How can an antibody grip a surface that is both highly charged and partly greasy? This site on ribonuclease P protein component 4 from Pyrococcus furiosus sets strands rich in arginine and lysine beside loops that expose nonpolar side chains and backbone groups. Covering it means compensating for the water that its polar atoms lose.

Target sequence: MAKYNEKKEKKRIAKERIDILFSLAERVFPYSPELAKRYVELALLVQQKAKVKIPRKWKRRYCKKCHAFLVPGINARVRLRQKRMPHIVVKCLECGHIMRYPYIKEIKKRRKEKMEY

Starting antibody Fv: VH: EVQLVQSGAEVKKPGASVKVSCKASGYTFTKIYIHWVRQAPGQGLEWIGGIDTDTGKPKYRQKFQGRVTMTADTSTSTVYMELSSLRSEDTAVYYCARLYYDEEYGVVLFIFYVWGQGTLVTVSS VL: DVQVTQSPSSLSASVGDRVTITCRSSQSLTDSDGDNELSWYLHKPGKAPQLLIYEGSNRASGVPDRFSGSGSGTDFTLTISSLQPEDFATYYCMQSFLPPLTFGQGTKVEIK

Predicted starting complex, target first:
């Protein structure tokens, strides 16, 4: 019982540390993208050692190849692909790597009447 | 219809700073990506950088790193670009422009489809 | 940096003429999905630039059918099928494949 609770607590602490590291990456990004990348890399090391998942809110906010912290409209392009299967395509503009994420939910086009091309 | 309205023309001396405003009107200001482009007399268009107005996170072209600051004020729906240590070659018309954004799907494309009217900045002694 | 070069730098044409402007990139602007990261803009002195074509070939909202874009990879073309009086302006291509975003040097279309 004590060893089980200790393992569960270590994973909870690791998830908290990952969130802090990504939050630091976001905060420092305007000043030092290289430092932001280092925080992402540290978060990935914590995730690997503790065998936990990256929190959902950060899952799409880093490049899986070059580990840059991603800000859509600044160093990342986001596109919707509907051929074969609906999915979100994120392109890292630091290294050109493309990441794909399944798009499970449908979203009505009519919610955005004033969007222009 | 989204419109971008910029502040008026400025005349500055070398070494001074200039702060140009770009006010968005129409729809929600948050979730707008504003970039800045300039055109010096007799020259083409030159990209300066951009800012995510939701988080206030900018990125600058390396050429301007250290001299340019971009900020956003969501309460007034206004983005500012400040350029310091002005030189005569900084004389240009400065435009703000917005990227394509589709809130429904989170699509963000590097396409400038809405532009401000431009702000002439003249740097002369 | 990705560089784009337009040809010609200027041209003279009459109303009704077919006009072709080319944009050549120092590297491919086509991503692995086949999407072209190139746009075309029209610019008149004293006015804001106006988007004409995005992603190589798509007309922006409100742009007349006489404007068309084509090409892929490193070579892109803007065509005006029948030049109108309001089309005398400077035209720019812009690559958005990788920052810094870069424009061509411009093509000035003048009345003959």
């Amino acid at each position: 019982m004590a060893k089980y609770n200790e393992k569960k607590e270590k994973k909870r602490i690791a998830k908290e540390r990952i969130d802090i590291l990504f939050s630091l990456a976001e905060r420092v990004f305007p000043y030092s993208p290289e430092l932001a990348k280092r925080y992402v890399e540290l978060a990935l090391l914590v995730q690997q050692k503790a065998k936990v998942k990256i929190p959902r809110k950060w899952k799409r906010r880093y490049c899986k190849k070059c580990h840059a912290f991603l800000v859509p409209g600044i160093n990342a392009r986001v596109r919707l692909r509907q051929k074969r299967m609906p999915h979100i395509v994120v392109k890292c503009l630091e290294c050109g790597h493309i990441m794909r994420y399944p798009y499970i939910k449908e979203i009505k086009k009519r919610r955005k009447e004033k969007m222009e091309y | 219809e989204v419109q971008l309205v910029q502040s008026g023309a400025e005349v500055k001396k070398p070494g001074a700073s200039v702060k140009v405003s770009c006010k968005a009107s129409g729809y929600t200001f948050t979730k707008i990506y504003i970039h800045w482009v300039r055109q010096a007399p007799g020259q083409g268009l030159e990209w300066i950088g951009g800012i995510d107005t939701d988080t206030g996170k900018p990125k600058y072209r390396q050429k301007f790193q250290g001299r340019v600051t971009m900020t956003a004020d969501t309460s007034t729906s206004t983005v500012y670009m400040e350029l310091s240590s002005l030189r005569s070659e900084d004389t240009a018309v400065y435009y703000c422009a917005r990227l394509y954004y589709d809130e429904e799907y989170g699509v963000v494309l590097f396409i400038f489809y809405v532009w401000g009217q431009g702000t002439l900045v003249t740097v002369s002694s | 940096d990705v560089q784009v070069t337009q040809s010609p730098s200027s041209l003279s044409a009459s109303v009704g003429d077919r006009v072709t402007i080319t944009c050549r990139s120092s590297q491919s602007l086509t991503d692995s999905d086949g999407d072209n990261e190139l746009s075309w803009y029209l610019h008149k002195p004293g006015k804001a630039p106006q988007l004409l074509i995005y992603e190589g070939s798509n007309r922006a909202s409100g742009v007349p059918d006489r404007f068309s874009g084509s090409g892929s990879g490193t070579d892109f073309t803007l065509t005006i099928s029948s030049l109108q009086p309001e089309d005398f302006a400077t035209y720019y291509c812009m690559q958005s494949f990788l920052p810094p975003l870069t424009f061509g040097q411009g093509t000035k279309v003048e009345i003959k």

All structures and binding effects here are predicted by computation, not measured. Residues are numbered sequentially along each chain, with the binder's marked VH or VL. Each variant is built on the current lead, initially the starting Fv, and only improvements are carried forward.

## Variant 1

What do VH Tyr113Glu and VL Asp33Glu do together?

They are predicted to be tolerated, leaving the lead unchanged. VL Glu33 keeps the salt bridges to target Arg81 and Arg100 and reaches Val89 and Ile98, but loses a backbone hydrogen bond to Arg81. VH position 113 makes no lasting contact either way.

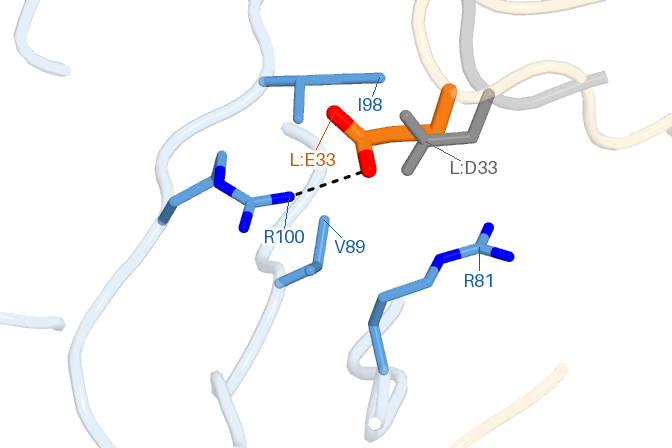
VL Asp33Glu, with the old side chain gray, the new one orange, and target Arg81, Val89, Ile98 and Arg100 blue. The close-ups each come from a single predicted structure, whose polar contacts are dashed; the description keeps to bonds found in a majority of the models.

## Variant 2

How do VH Pro58Ala, VH Tyr105Thr and VL Glu37Asp fare?

Computed binding goes up, and this becomes the current lead. The shorter VL acid bridges target Arg77 and Lys91 instead of Arg77 and Arg79. VH Thr105 keeps target Tyr103 but leaves Leu80, while VH Ala58 only grazes target Pro30. Better charge placement may contribute, though no mutation is isolated.

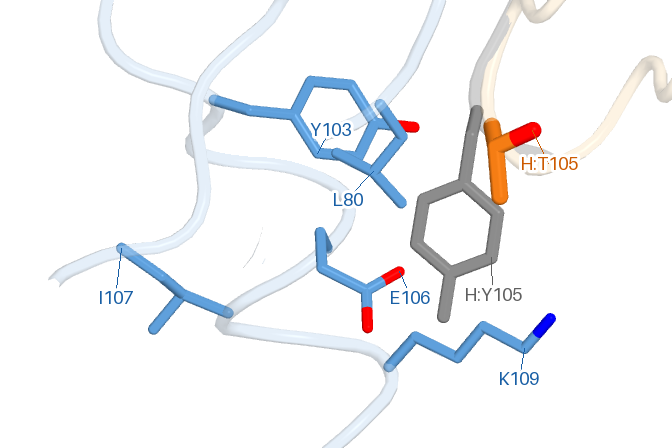
VH Tyr105Thr near target Leu80 and Tyr103.

## Variant 3

What follows from VH Gly50Val with VH Phe110Ile?

The pair is predicted to be severely damaging and is dropped. No reliable bound structure emerges. In the lead, VH Phe110 nestles among target Gly73, Ile74, Ala76, Arg77 and Leu93, and VH Gly50 lies near Ile74. Either branched replacement might fit this space poorly.

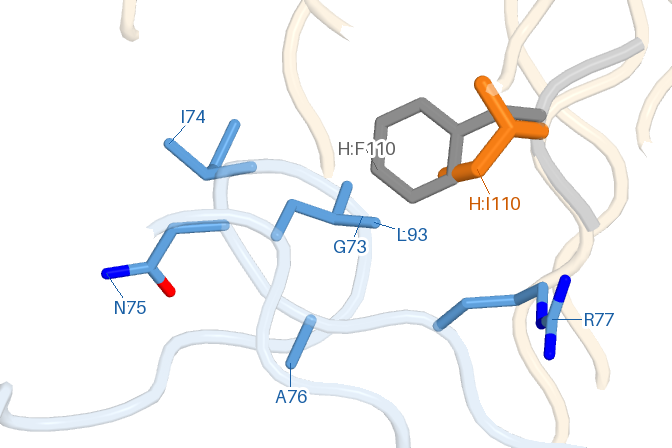
VH Phe110Ile with target Gly73, Ile74, Arg77 and Leu93.

## Variant 4

What does VH Lys57Leu do alone?

It is predicted to be advantageous and joins the lead. Leucine retains lysine's contacts with target Glu26, Pro30 and Val71 and adds Phe29. This largely nonpolar patch probably suits a side chain with no charge to bury.

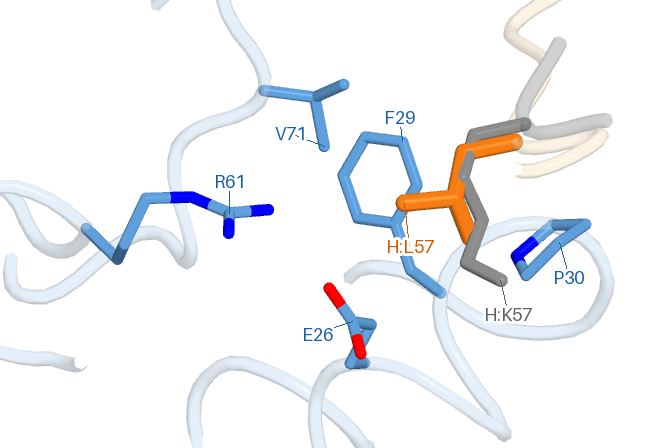
VH Lys57Leu beside target Glu26, Phe29, Pro30 and Val71.

## Variant 5

How does the lead respond to VH Leu57Tyr, VH Val108Met and VL Asp35Tyr?

Computed binding holds steady, so none is kept. VH Tyr57 adds a hydrogen bond to the target Glu26 backbone, and VH Met108 reaches target Gly73. VL Tyr35 gives up salt bridges to target Arg79 and Arg81, so gains and losses may cancel.

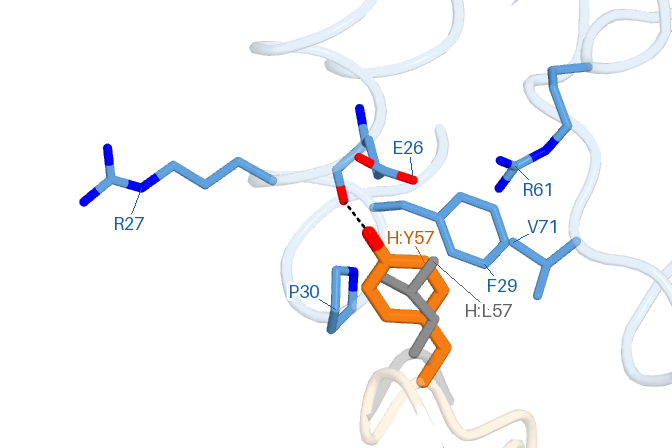
VH Leu57Tyr beside target Glu26, Phe29, Pro30 and Val71.

## Variant 6

What about VH Thr55Ser with VL Asp33Glu?

The predicted result is no real change. VL Glu33 meets target Val89 and Ile98 and keeps the Arg100 salt bridge, but loses the one to Arg81. Neither residue at VH position 55 steadily engages the target.

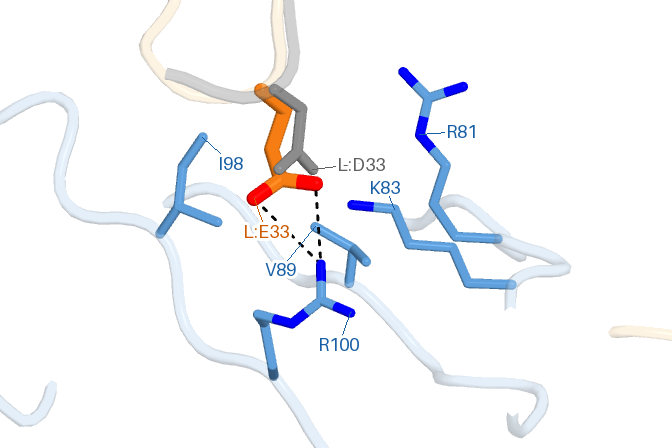
VL Asp33Glu near target Arg81, Val89, Ile98 and Arg100.

## Variant 7

What happens when VH Leu57Tyr accompanies VH Ala58Arg?

The combination is predicted to be tolerated, without gain. Tyrosine covers the same patch as leucine and hydrogen bonds to the target Glu26 backbone. Arginine merely brushes target Ile74, finding no partner for its charge.

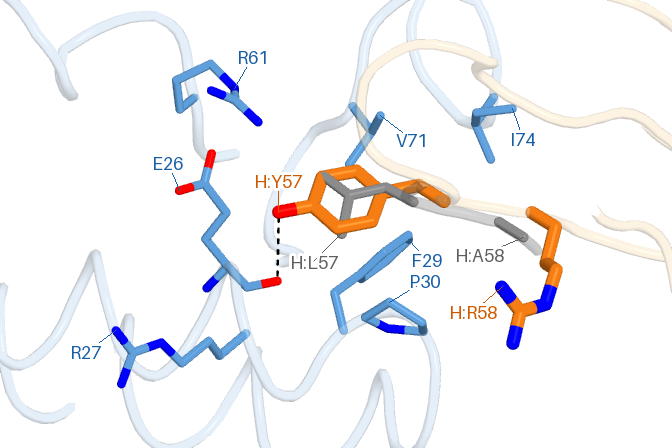
VH Leu57Tyr and Ala58Arg with target Glu26, Phe29, Pro30 and Ile74.

## Variant 8

Do VH Ala58Tyr and VH Val108Ser shift the balance?

Computed binding stays level. VH Tyr58 rests against target Pro30. VH Ser108 loses valine's nonpolar contacts with target Pro72 and Val78 but preserves the backbone hydrogen bond to Val78, which does not use the side chain.

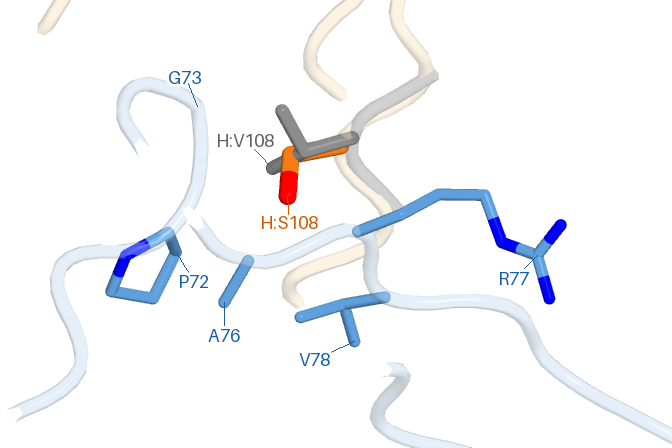
VH Val108Ser beside target Pro72 and Val78.

## Variant 9

What is the effect of VH Asp52Phe and VL Asp37Gln?

Computed binding goes down, and the lead stands. Neutral VL Gln37 still touches target Arg77 but forfeits the salt bridges to Arg77 and Lys91. VH Phe52, like the aspartate, hardly reaches target Ile74. Lost charge pairing is a plausible cause, although the mutations are not separated.

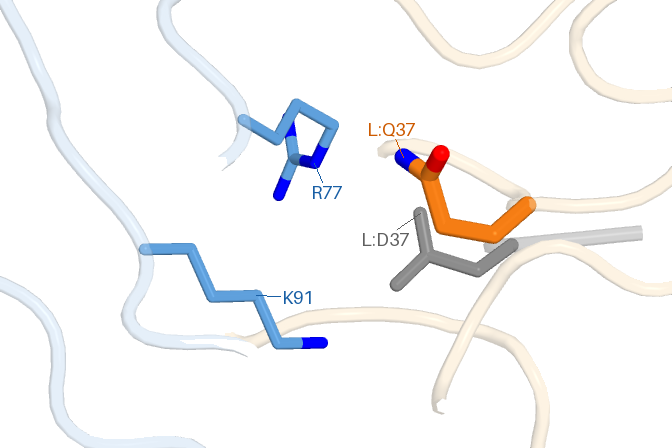
VL Asp37Gln with target Arg77 and Lys91.

## Variant 10

How does VL Asp33Glu fare alongside VL Phe97Tyr?

This variant is predicted to match the current lead. VL Glu33 holds target Arg81 and Arg100 and adds Ile98. VL Tyr97 keeps the backbone hydrogen bond to target Lys91, and its hydroxyl gains nothing evident.

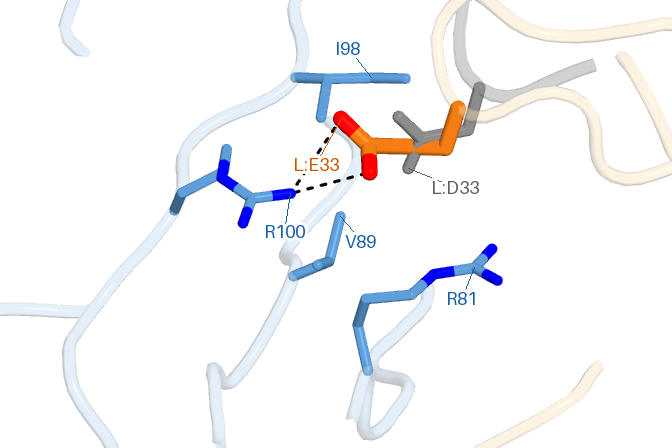
VL Asp33Glu beside target Arg81, Ile98 and Arg100.

## Variant 11

What comes of VL Asp33Glu with VL Pro99Leu?

Computed binding goes up sharply, and both enter the lead. VL Leu99 keeps proline's contact with target Leu93, adds Asn75, and forms a backbone-to-backbone hydrogen bond with Leu93. Proline has no amide hydrogen to donate, which may explain the new bond. VL Glu33 keeps its salt bridges and adds target Val89 and Ile98, contacts that came without gain in earlier pairings. This hints at VL position 99 without isolating it.

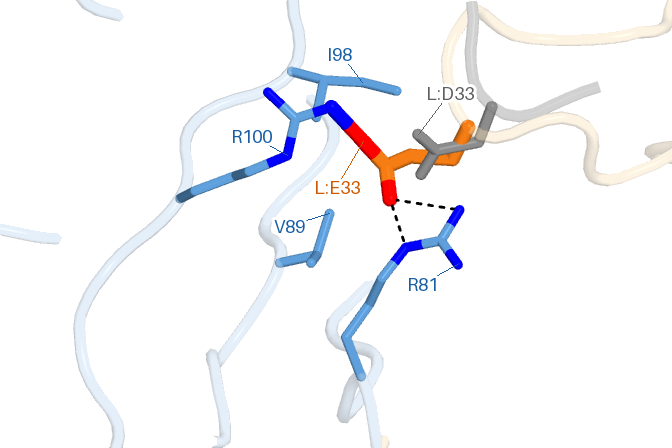
VL Asp33Glu among target Arg81, Val89, Ile98 and Arg100.

## Variant 12

What do VH Val107Ile and the reversal VL Glu33Asp do?

They are predicted to be tolerated, and the lead retains VL Glu33. Aspartate leaves target Val89 and Ile98 but still bridges Arg81 and Arg100, suggesting that either acid serves. VH Ile107 touches target Leu80 as valine does.

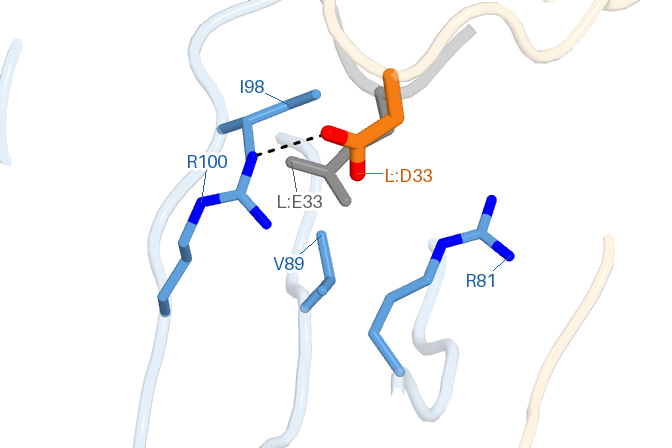
VL Glu33Asp among target Arg81, Val89, Ile98 and Arg100.

## Variant 13

How does the interface take VH Asp52Trp and VH Asp102Trp?

Computed binding scarcely moves. VH Trp52 firms up a marginal contact with target Ile74, and VH Trp102 reaches target Arg111 and Met115, where aspartate has no steady partner. The contacts do not explain the lack of gain.

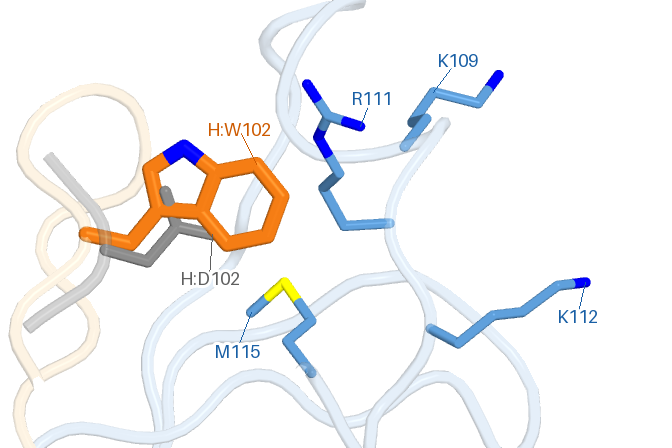
VH Asp102Trp near target Arg111 and Met115.

## Variant 14

What results from VH Val108Gly, Leu109Trp and Tyr113Ile?

The set is predicted to be tolerated but is not kept. VH Gly108 loses the backbone bond to target Val78, and VH Trp109 loses leucine's contact with target Arg77. New contacts near the target's C-terminus, including VH Ile113 against target Tyr117, may compensate.

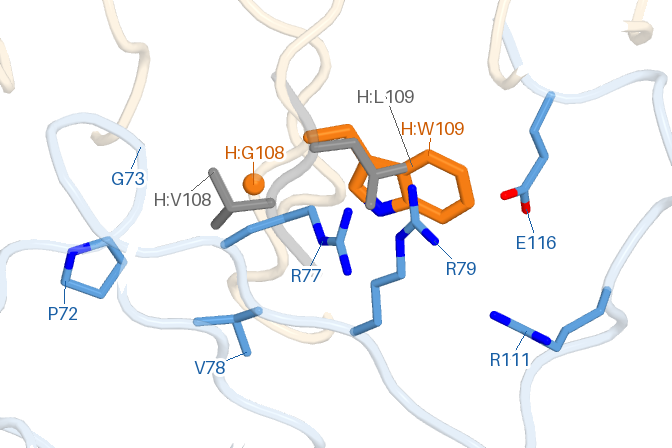
VH Val108Gly and Leu109Trp near target Pro72, Arg77, Val78 and Arg79.

## Variant 15

What if VH Leu57Lys and VH Thr105Tyr restore the starting residues?

Computed binding is essentially unchanged. VH Lys57 keeps target Glu26, Pro30 and Val71 and bonds to the Glu26 backbone. VH Tyr105 retains target Leu80 and adds Arg110, Lys114 and Tyr117, possibly offsetting the loss of leucine.

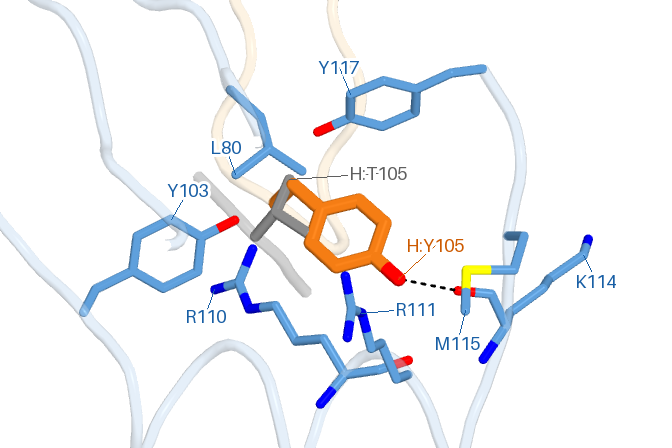
VH Thr105Tyr with target Leu80, Arg110, Lys114 and Tyr117.

## Variant 16

How do VH Leu57Gln, Ala58Pro and Thr105Tyr compare with the lead?

They are predicted to be damaging and are discarded. VH Gln57 bonds to the target Glu26 backbone but withdraws from Pro30, and nearby VH Lys59 and Gln65 lose target Phe29 and Pro30, respectively. VH Pro58 does meet target Pro30, and VH Tyr105 adds target Tyr103 and Arg110. A poorer fit against the helix is one possible cause.

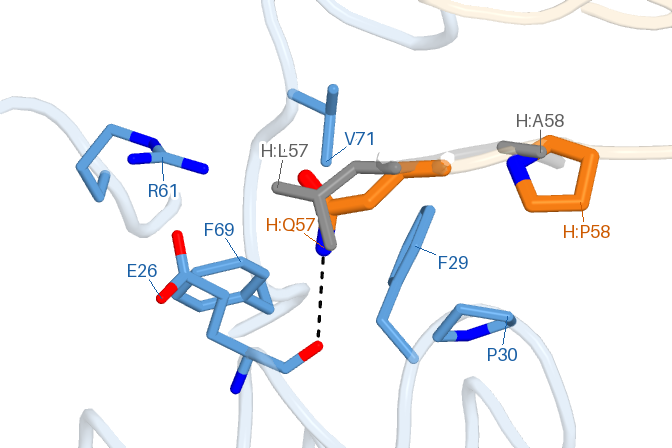
VH Leu57Gln and Ala58Pro beside target Glu26, Phe29, Pro30 and Val71.

## Variant 17

What happens with VH Phe110Ala and VL Leu99Thr?

Computed binding remains about the same. Alanine abandons nearly all the ring's contacts, only skimming target Arg77. VL Thr99 preserves the backbone pairing with target Leu93 and adds hydrogen bonds to Leu93 and Glu94. These may compensate, or the ring may matter less than its contacts suggest.

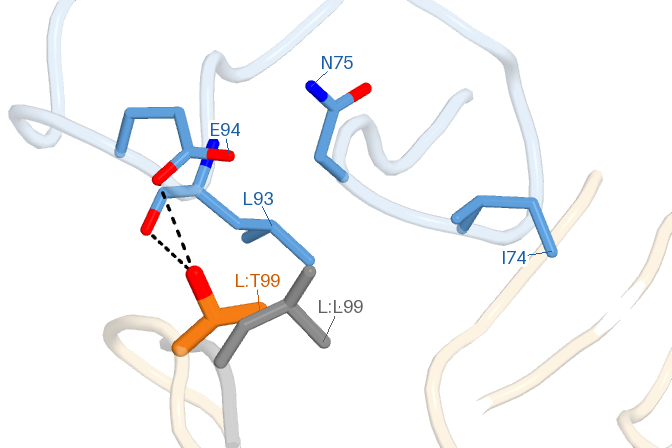
VL Leu99Thr near target Asn75, Leu93 and Glu94.

## Variant 18

What is the outcome of VH Tyr33Leu, Asp52Lys and Gly106Leu?

They are predicted to be tolerated, without displacing the lead. VH Leu33 keeps target Gly73 and trades Pro72 for Ile74. VH positions 52 and 106 remain at the fringe, which probably leaves room for different side chains.

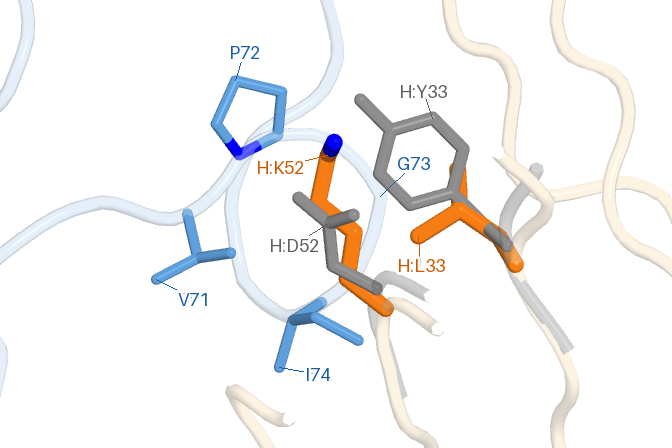
VH Tyr33Leu and Asp52Lys beside target Val71, Pro72, Gly73 and Ile74.

## The best design

Variant 11 is the best overall, with a confidently modelled interface and computed binding far above the start. It carries VH Lys57Leu, Pro58Ala and Tyr105Thr, plus VL Asp33Glu, Glu37Asp and Pro99Leu.

Its sequence: VH: EVQLVQSGAEVKKPGASVKVSCKASGYTFTKIYIHWVRQAPGQGLEWIGGIDTDTGLAKYRQKFQGRVTMTADTSTSTVYMELSSLRSEDTAVYYCARLYYDEETGVVLFIFYVWGQGTLVTVSS VL: DVQVTQSPSSLSASVGDRVTITCRSSQSLTDSEGDNDLSWYLHKPGKAPQLLIYEGSNRASGVPDRFSGSGSGTDFTLTISSLQPEDFATYYCMQSFLLPLTFGQGTKVEIK

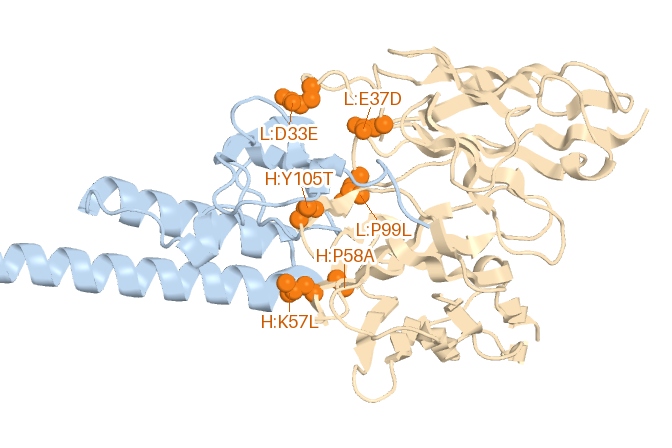
The whole final complex, with the target pale blue, the binder pale orange and mutated side chains as orange spheres.

## What this target wants

The predictions favor acids at VL positions 31, 33, 35, 37 and 55, facing target Arg77, Arg79, Arg81, Lys91 and Arg100. Either acid serves at VL position 33, while aspartate at VL position 37 reaches both Arg77 and Lys91.

They also favor leucine at VH position 57 against the nonpolar patch around target Pro30 and Val71, the only gain traced to a single mutation, with tyrosine tolerated in combinations. VL position 99 appears to suit a residue that can pair with the target Leu93 backbone, such as leucine or threonine. VH Val108 and Phe110 cover the target stretch from Pro72 to Val78, though each can shrink alongside other changes.

The combinations to avoid are VH Val50 with Ile110, VL Gln37 with VH Phe52, and VH Gln57 with Pro58 and Tyr105. Extra bulk at the rim and added contacts with the target's C-terminus bring no net predicted gain.